User: My target is a DUF1292 domain-containing protein from Paenibacillus: MSEVKRIAILKPVFGTEVDLIGDQGETEPYRIAAEFQLGDRAYAGLQSQSMRKDDEIAFFRILIDGEQEPELESIEDDEEWEAVAEAYDDLLFEGDERP

The starting design is a 94-residue minibinder: KKKIKVPKGDFGFMRERRAKRKKIKEALEEFLNEDVLDDIVDAYDGLDEEEIFEELYRDLLYEFRRRLGDMSEEEIRLLRRLLRRYIRYYLARR

Backbone model:
């Protein structure tokens, strides 16, 4: 029950890509590389093009607030970040085992 | 296409973590390649993923401390995760 599970929260609303907007109005397109639930929390892995080339990924909590569009929240706690990163790695290798 | 605002400071967290990851990854790649992993796996036939990790981690930690000095707990966790991922990719190809 606390295992990682694939979900679909952002993609139904935003498609496969979103623009992230920084504090100064800068924007950059990010691919939605993964969406998954770990325990009771939903997470997304997002990648810019440069991050994809460097095999990097940024993780965010997905905030689901009733009828509003989903939002993203930073994961400031390093312990939580690493648990999320490990869950994502498990998803990557689960897929490799299945084909 | 819709836009999602990143909370204040999140681009800073992203940049900081990317820089830290790049530093650790580059140091890791200085010490590891397929030849090193081939030698370890051939020398220790029958080791599982965790056993290979422990052998490499012991040596890597020594080399990292020589080159980078003290590492924070966060940097150590990142090194361990990247090493496990590298080993997993290697084993999946083998």
């Amino acid at each position: 029950m606390s295992e990682v599970k694939r979900i679909a929260i952002l993609k139904p609303v935003f498609g496969t890509e979103v623009d992230l907007i920084g504090d100064q109005g800068e924007t950059e397109p990010y691919r939605i590389a993964a969406e998954f639930q770990l325990g009771d929390r939903a997470y997304a892995g997002l990648q810019s093009q440069s991050m994809r080339k460097d095999d990097e990924i940024a993780f965010f909590r997905i905030l689901i607030d009733g009828e509003q569009e989903p939002e993203l929240e930073s994961i400031e706690d390093d312990e939580e970040w690493e648990a999320v990163a490990e869950a994502y790695d498990d998803l990557l290798f689960e897929g490799d085992e299945r084909p | 296409k819709k836009k999602i605002k990143v909370p204040k400071g999140d681009f800073g967290f992203m940049r900081e973590r990317r820089a830290k990851r790049k530093k650790i990854k580059e140091a890791l790649e200085e010490f590891l390649n397929e030849d090193v992993l081939d030698d370890i796996v051939d020398a220790y036939d029958g080791l599982d993923e965790e056993e290979i990790f422990e052998e490499l981690y012991r040596d890597l930690l020594y080399e990292f401390r020589r080159r980078l000095g003290d590492m924070s707990e966060e940097e150590i966790r990142l090194l361990r995760r990247l090493l496990r991922r590298y080993i997993r990719y290697y084993l999946a190809r083998r």

Where does it sit?

Reply: On a largely acidic surface with hydrophobic patches. The binder's first strand pairs with target Asp19 and Ile21, its first helix reaches target Asp54, Glu56 and Trp81, and its fourth helix follows the target from Asp78 to Phe93. All structures and outcomes here are computed, with no experiment behind them.

User: Compare each binder mutant with the reference, meaning the best design so far. Evaluate Arg18Ala: better, worse or equivalent?

Reply: A worse binder, by prediction. Arg18, in the first helix, lies against target Met51 and forms salt bridges with Asp54 and Glu56. Alanine cannot pair with those acids, a likely cost, though the mutant's placement is uncertain.

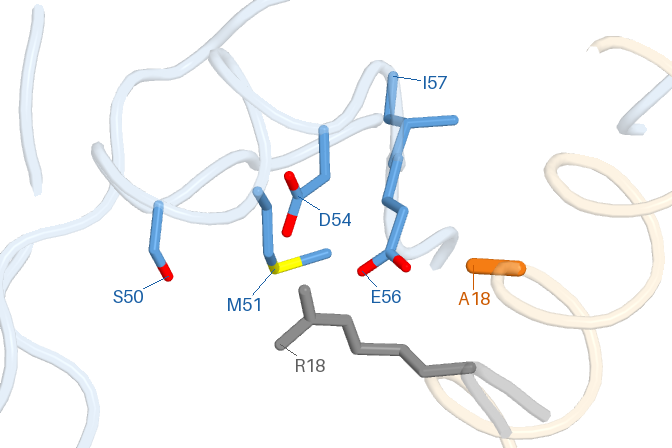
Arg18Ala, with the old side chain gray, the new one orange, and target residues including Met51, Asp54 and Glu56 blue. Here and below, any dashes link polar atoms that lie close in one sampled model; the discussion ignores those that don't recur across predictions.

User: Does Lys2Met improve on the reference?

Reply: No, predicted binding declines. This loop lysine touches target Phe14 and pairs with Glu69. Methionine removes the charge, but without a reliable model of the complex, the cause stays open.

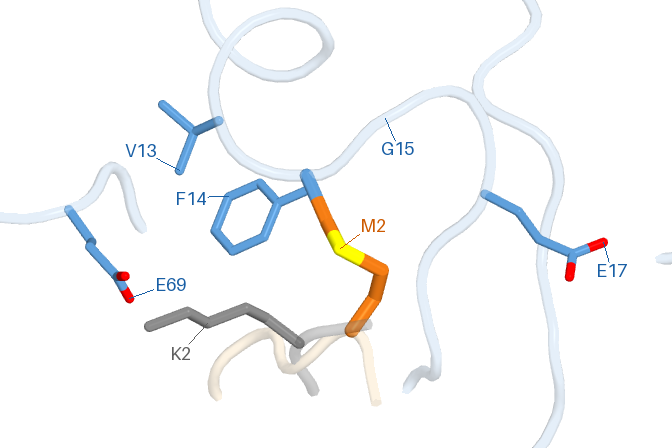
Lys2Met with target Phe14 and Glu69.

User: Does Pro7Lys weaken or strengthen binding?

Reply: It strengthens predicted binding and becomes the reference. Proline only grazes target Asp23 and Leu72. Lysine rests against target Leu63 and Glu73 and makes backbone hydrogen bonds with Leu72 and Ser74. Its backbone NH, which proline lacks, probably helps the strand pair.

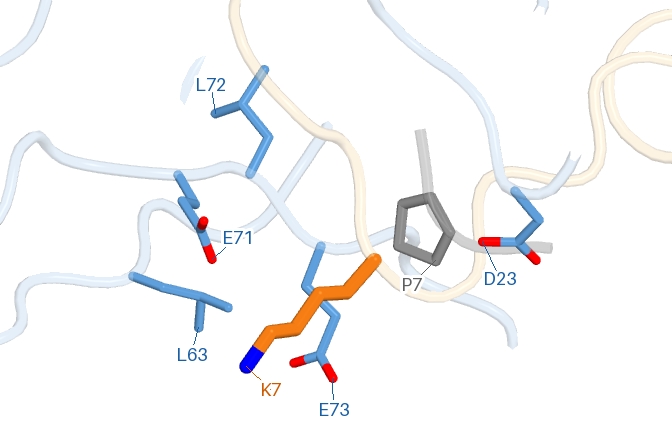
Pro7Lys with target Leu63, Leu72 and Glu73.

User: Identify the impact of Glu73His+Glu74Ala.

Reply: Computed binding strength increases, and both fourth-helix mutations are kept. Binder position 73, previously without a steady partner, now hydrogen-bonds to target Glu79. Ala74 keeps contact with target Asp78, removes a negative charge beside it, and bonds to Glu79 through the backbone. Less repulsion plausibly helps, but neither mutation can be credited alone.

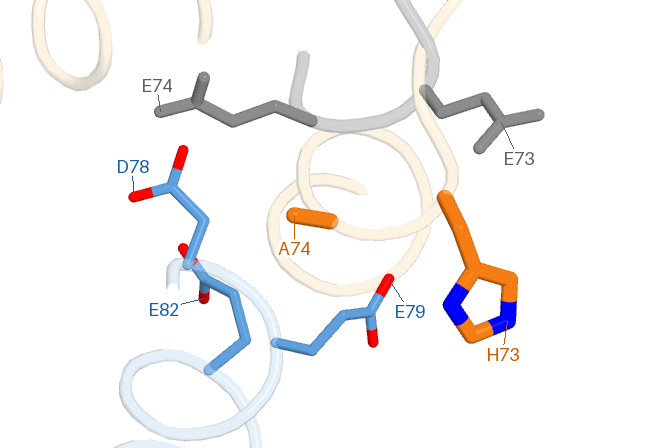
Glu73His+Glu74Ala with target Asp78, Glu79 and Glu82.

User: Is Asp10Lys a stronger or weaker binder than the reference?

Reply: A far weaker one, as modelled. The loop aspartate only brushes target Asp23, and lysine merely skims Gln24, Glu26 and Ser74. The binder shifts, and its Lys7 loses packing against target Leu63 and Glu73. Aspartate may support the loop's shape, since its direct contacts explain little.

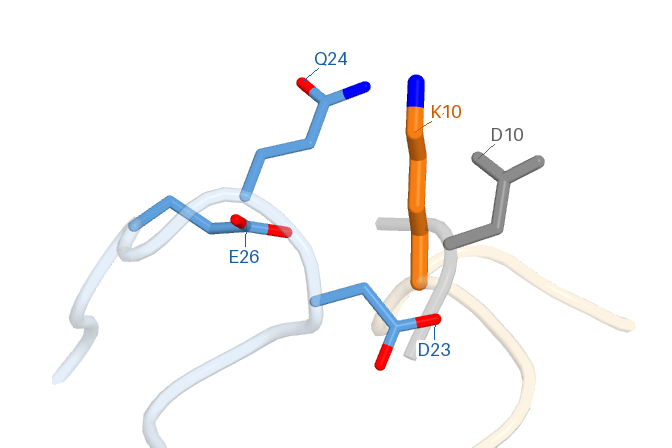
Asp10Lys with target Asp23, Gln24 and Glu26.

User: Evaluate Arg88Val: better, worse or equivalent?

Reply: Predicted binding is worse. Arginine reaches from the fourth helix to target Phe93, whereas valine, presumably too short, finds no lasting contact.

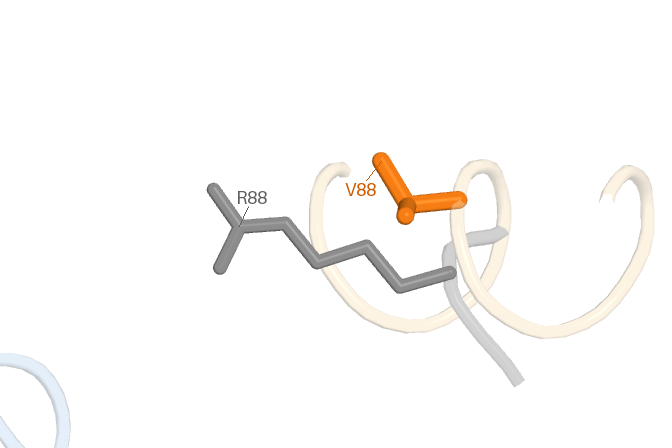
Arg88Val, with the old binder laid onto the new pose and no target residue near enough to draw.

User: Does Met14Leu improve binding?

Reply: Yes, predicted binding improves, making this the reference. In the first helix, methionine touches target Phe60, while leucine settles against Ala58 and Trp81. Its branched shape may fit this hydrophobic patch better. Binder Lys20 also gains a salt bridge to target Asp78, although other bridges are lost.

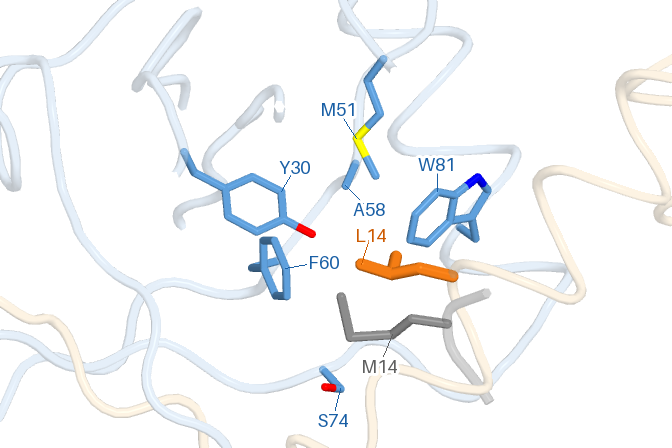
Met14Leu with target Ala58, Phe60 and Trp81.

User: Does Arg85Ile weaken or strengthen binding?

Reply: It weakens modelled binding. This fourth-helix arginine pairs with target Asp55 and Asp89 and leans on Phe93. Isoleucine hardly reaches Asp89 or Phe93, suggesting that both charge and length matter.

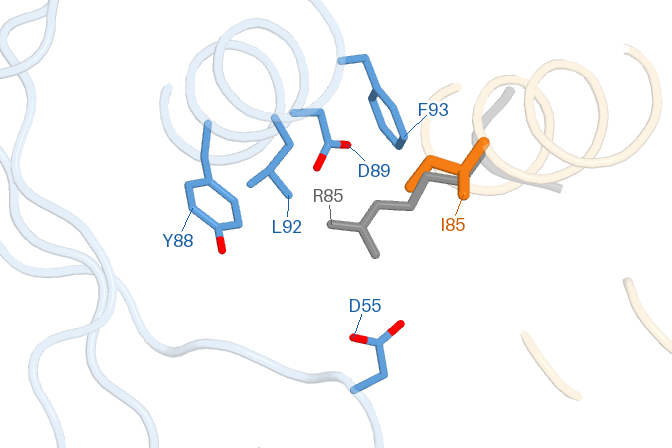
Arg85Ile with target Asp55, Asp89 and Phe93.

User: Identify the impact of Lys1His.

Reply: Predicted strength is essentially unaffected, so the reference stays. Both terminal residues lie against target Glu17, Val18 and Asp19. A hydrogen bond replaces the salt bridge to Asp19, apparently an adequate exchange.

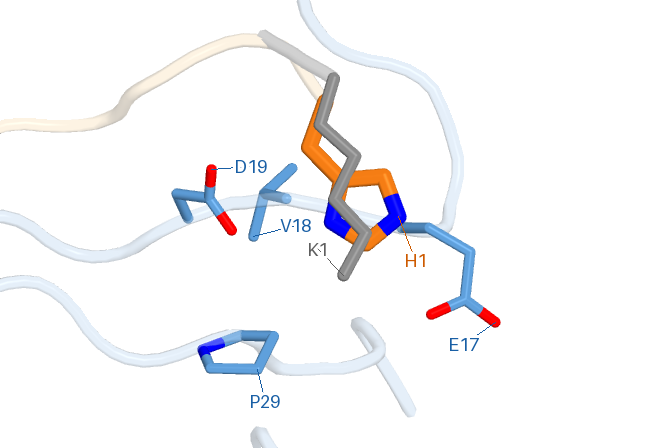
Lys1His with target Glu17, Val18 and Asp19.

User: Which describes Ile4Val+Lys5Asn: stronger or weaker?

Reply: Neither; expected binding is about equal, and the pair is not kept. Valine loses isoleucine's packing with target Leu20 and Glu71 but retains Phe14, Val18 and Leu72. Asparagine touches target Glu71, as lysine does, and adds a hydrogen bond. The strand's backbone pairing survives, which may explain the tolerance.

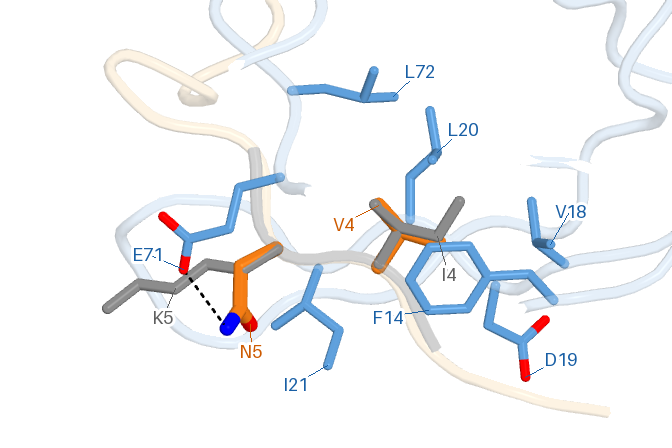
Ile4Val+Lys5Asn with target Phe14, Val18, Leu20, Glu71 and Leu72.

User: Evaluate Arg77Leu: better, worse or equivalent?

Reply: Roughly equivalent in the prediction, so arginine stays. Leucine gives up salt bridges to target Glu79 and Glu86 but lies against Glu79 and Glu82. That packing, with a new bridge from binder Arg88 to target Asp90, may compensate along the fourth helix.

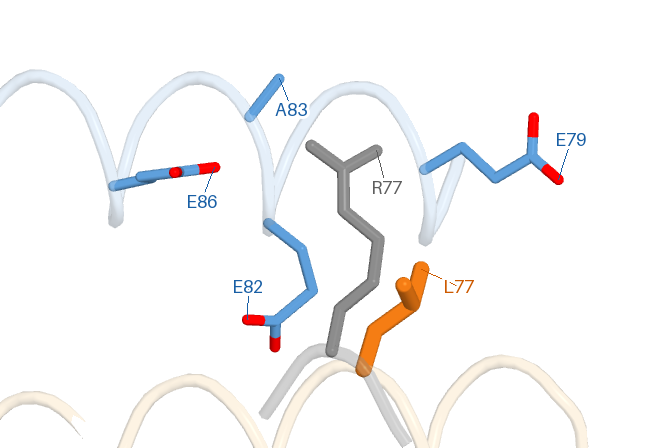
Arg77Leu with target Glu79, Glu82 and Glu86.

User: Does Lys2Ala improve binding?

Reply: No, computed binding is on a par, and the reference stands. Alanine loses a hydrogen bond to the backbone of target Val13 but keeps the Phe14 contact and backbone pairing with Asp19. The charge seems dispensable in this reference, so charge loss alone may not explain the earlier methionine result.

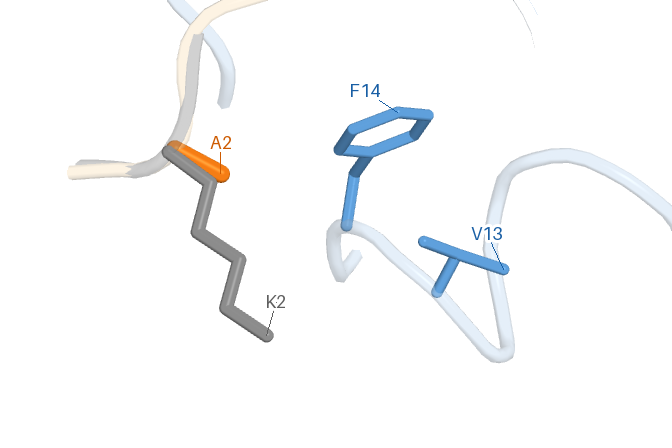
Lys2Ala with target Val13 and Phe14.

User: Does Leu78Ile weaken or strengthen binding?

Reply: It weakens predicted binding. Both residues touch target Glu82, so that contact offers no explanation. Branching near the backbone may disturb the fourth helix, where binder Ala74 loses its hydrogen bond to target Glu79.

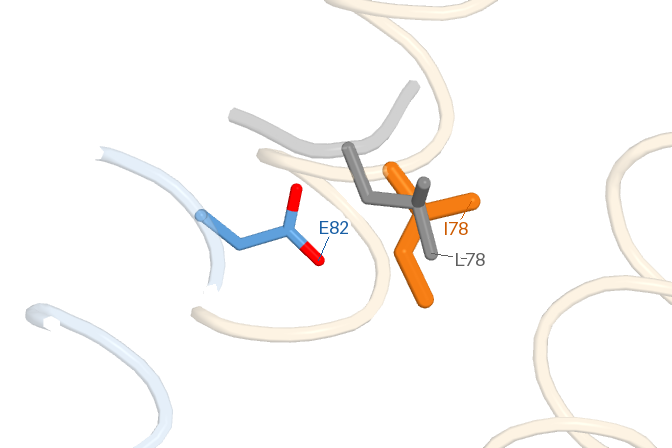
Leu78Ile with target Glu82.

User: Identify the impact of Lys7Met.

Reply: Modelled binding strength decreases. Methionine preserves the strand's backbone bonds and its packing with target Leu63 and Glu73, but loses the salt bridge that lysine makes with target Glu71 in this reference. Positive charge therefore seems useful alongside strand pairing.

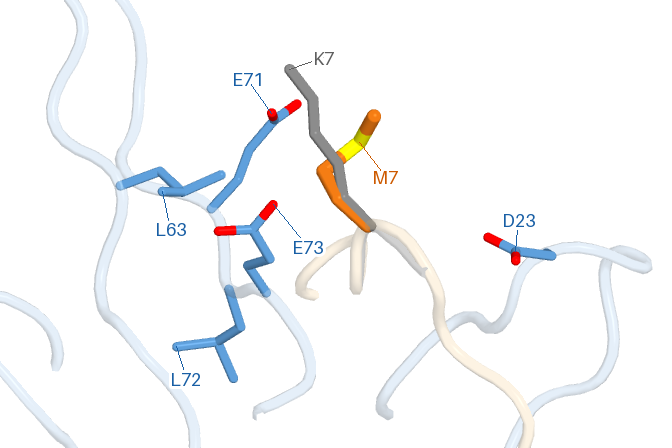
Lys7Met with target Leu63, Glu71 and Glu73.

User: Is Lys25Arg stronger or weaker than the reference?

Reply: Weaker, by prediction. This first-helix lysine scarcely meets target Asp54, whereas arginine bonds to its backbone and pairs with Glu56. However, binder Arg21 loses its hydrogen bond to target Asp55 and packing with Glu56, so the neighboring arginines may compete.

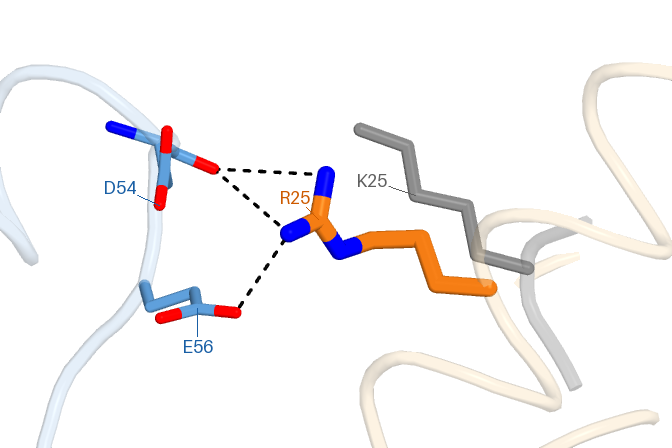
Lys25Arg with target Asp54 and Glu56.

User: Evaluate Arg18Leu+Lys22Arg: better, worse or equivalent?

Reply: It is expected to bind worse. Leucine retains contact with target Met51 but loses the Ser50 hydrogen bond and the Asp54 and Glu56 salt bridges. Binder position 22, previously without a stable contact, now pairs with target Glu56. The mutations' effects cannot be separated, but this result and Arg18Ala both suggest that Arg18 is hard to replace.

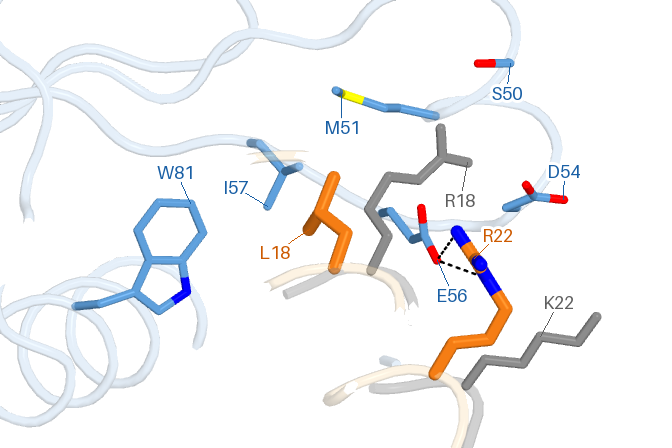
Arg18Leu+Lys22Arg with target Ser50, Met51, Asp54 and Glu56.

User: Which design is best overall?

Reply: Pro7Lys+Met14Leu+Glu73His+Glu74Ala, which has a confidently modelled interface and is predicted to bind far better than the start: KKKIKVKKGDFGFLRERRAKRKKIKEALEEFLNEDVLDDIVDAYDGLDEEEIFEELYRDLLYEFRRRLGDMSHAEIRLLRRLLRRYIRYYLARR

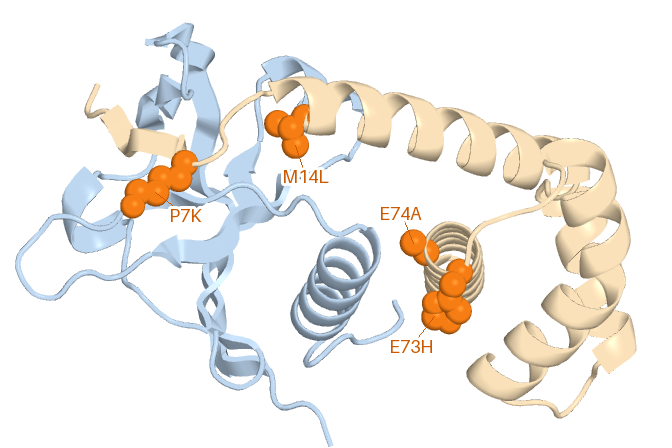
The final complex, with the target pale blue, the binder pale orange and the mutated side chains as orange spheres.

User: What does this target want from a binder?

Reply: The predictions favor a strand whose backbone pairs with target Asp19, Ile21, Leu72 and Ser74, with hydrophobic side chains at binder positions 4 and 6 and lysine at 7. In the first helix, they favor Leu14 against target Ala58 and Trp81, and Arg18 reaching target Asp54 and Glu56. In the fourth, they favor His73 with Ala74 in place of glutamates facing the target's acids, plus long arginines at 85 and 88.

Binder positions 1 and 77 tolerate the substitutions tried, while position 2 accepts alanine but fares worse with methionine. The predictions argue against lysine at 10, isoleucine at 78 and arginine at 25. Even on this acidic surface, added positive charge or a new salt bridge can accompany weaker predicted binding when existing contacts are disturbed.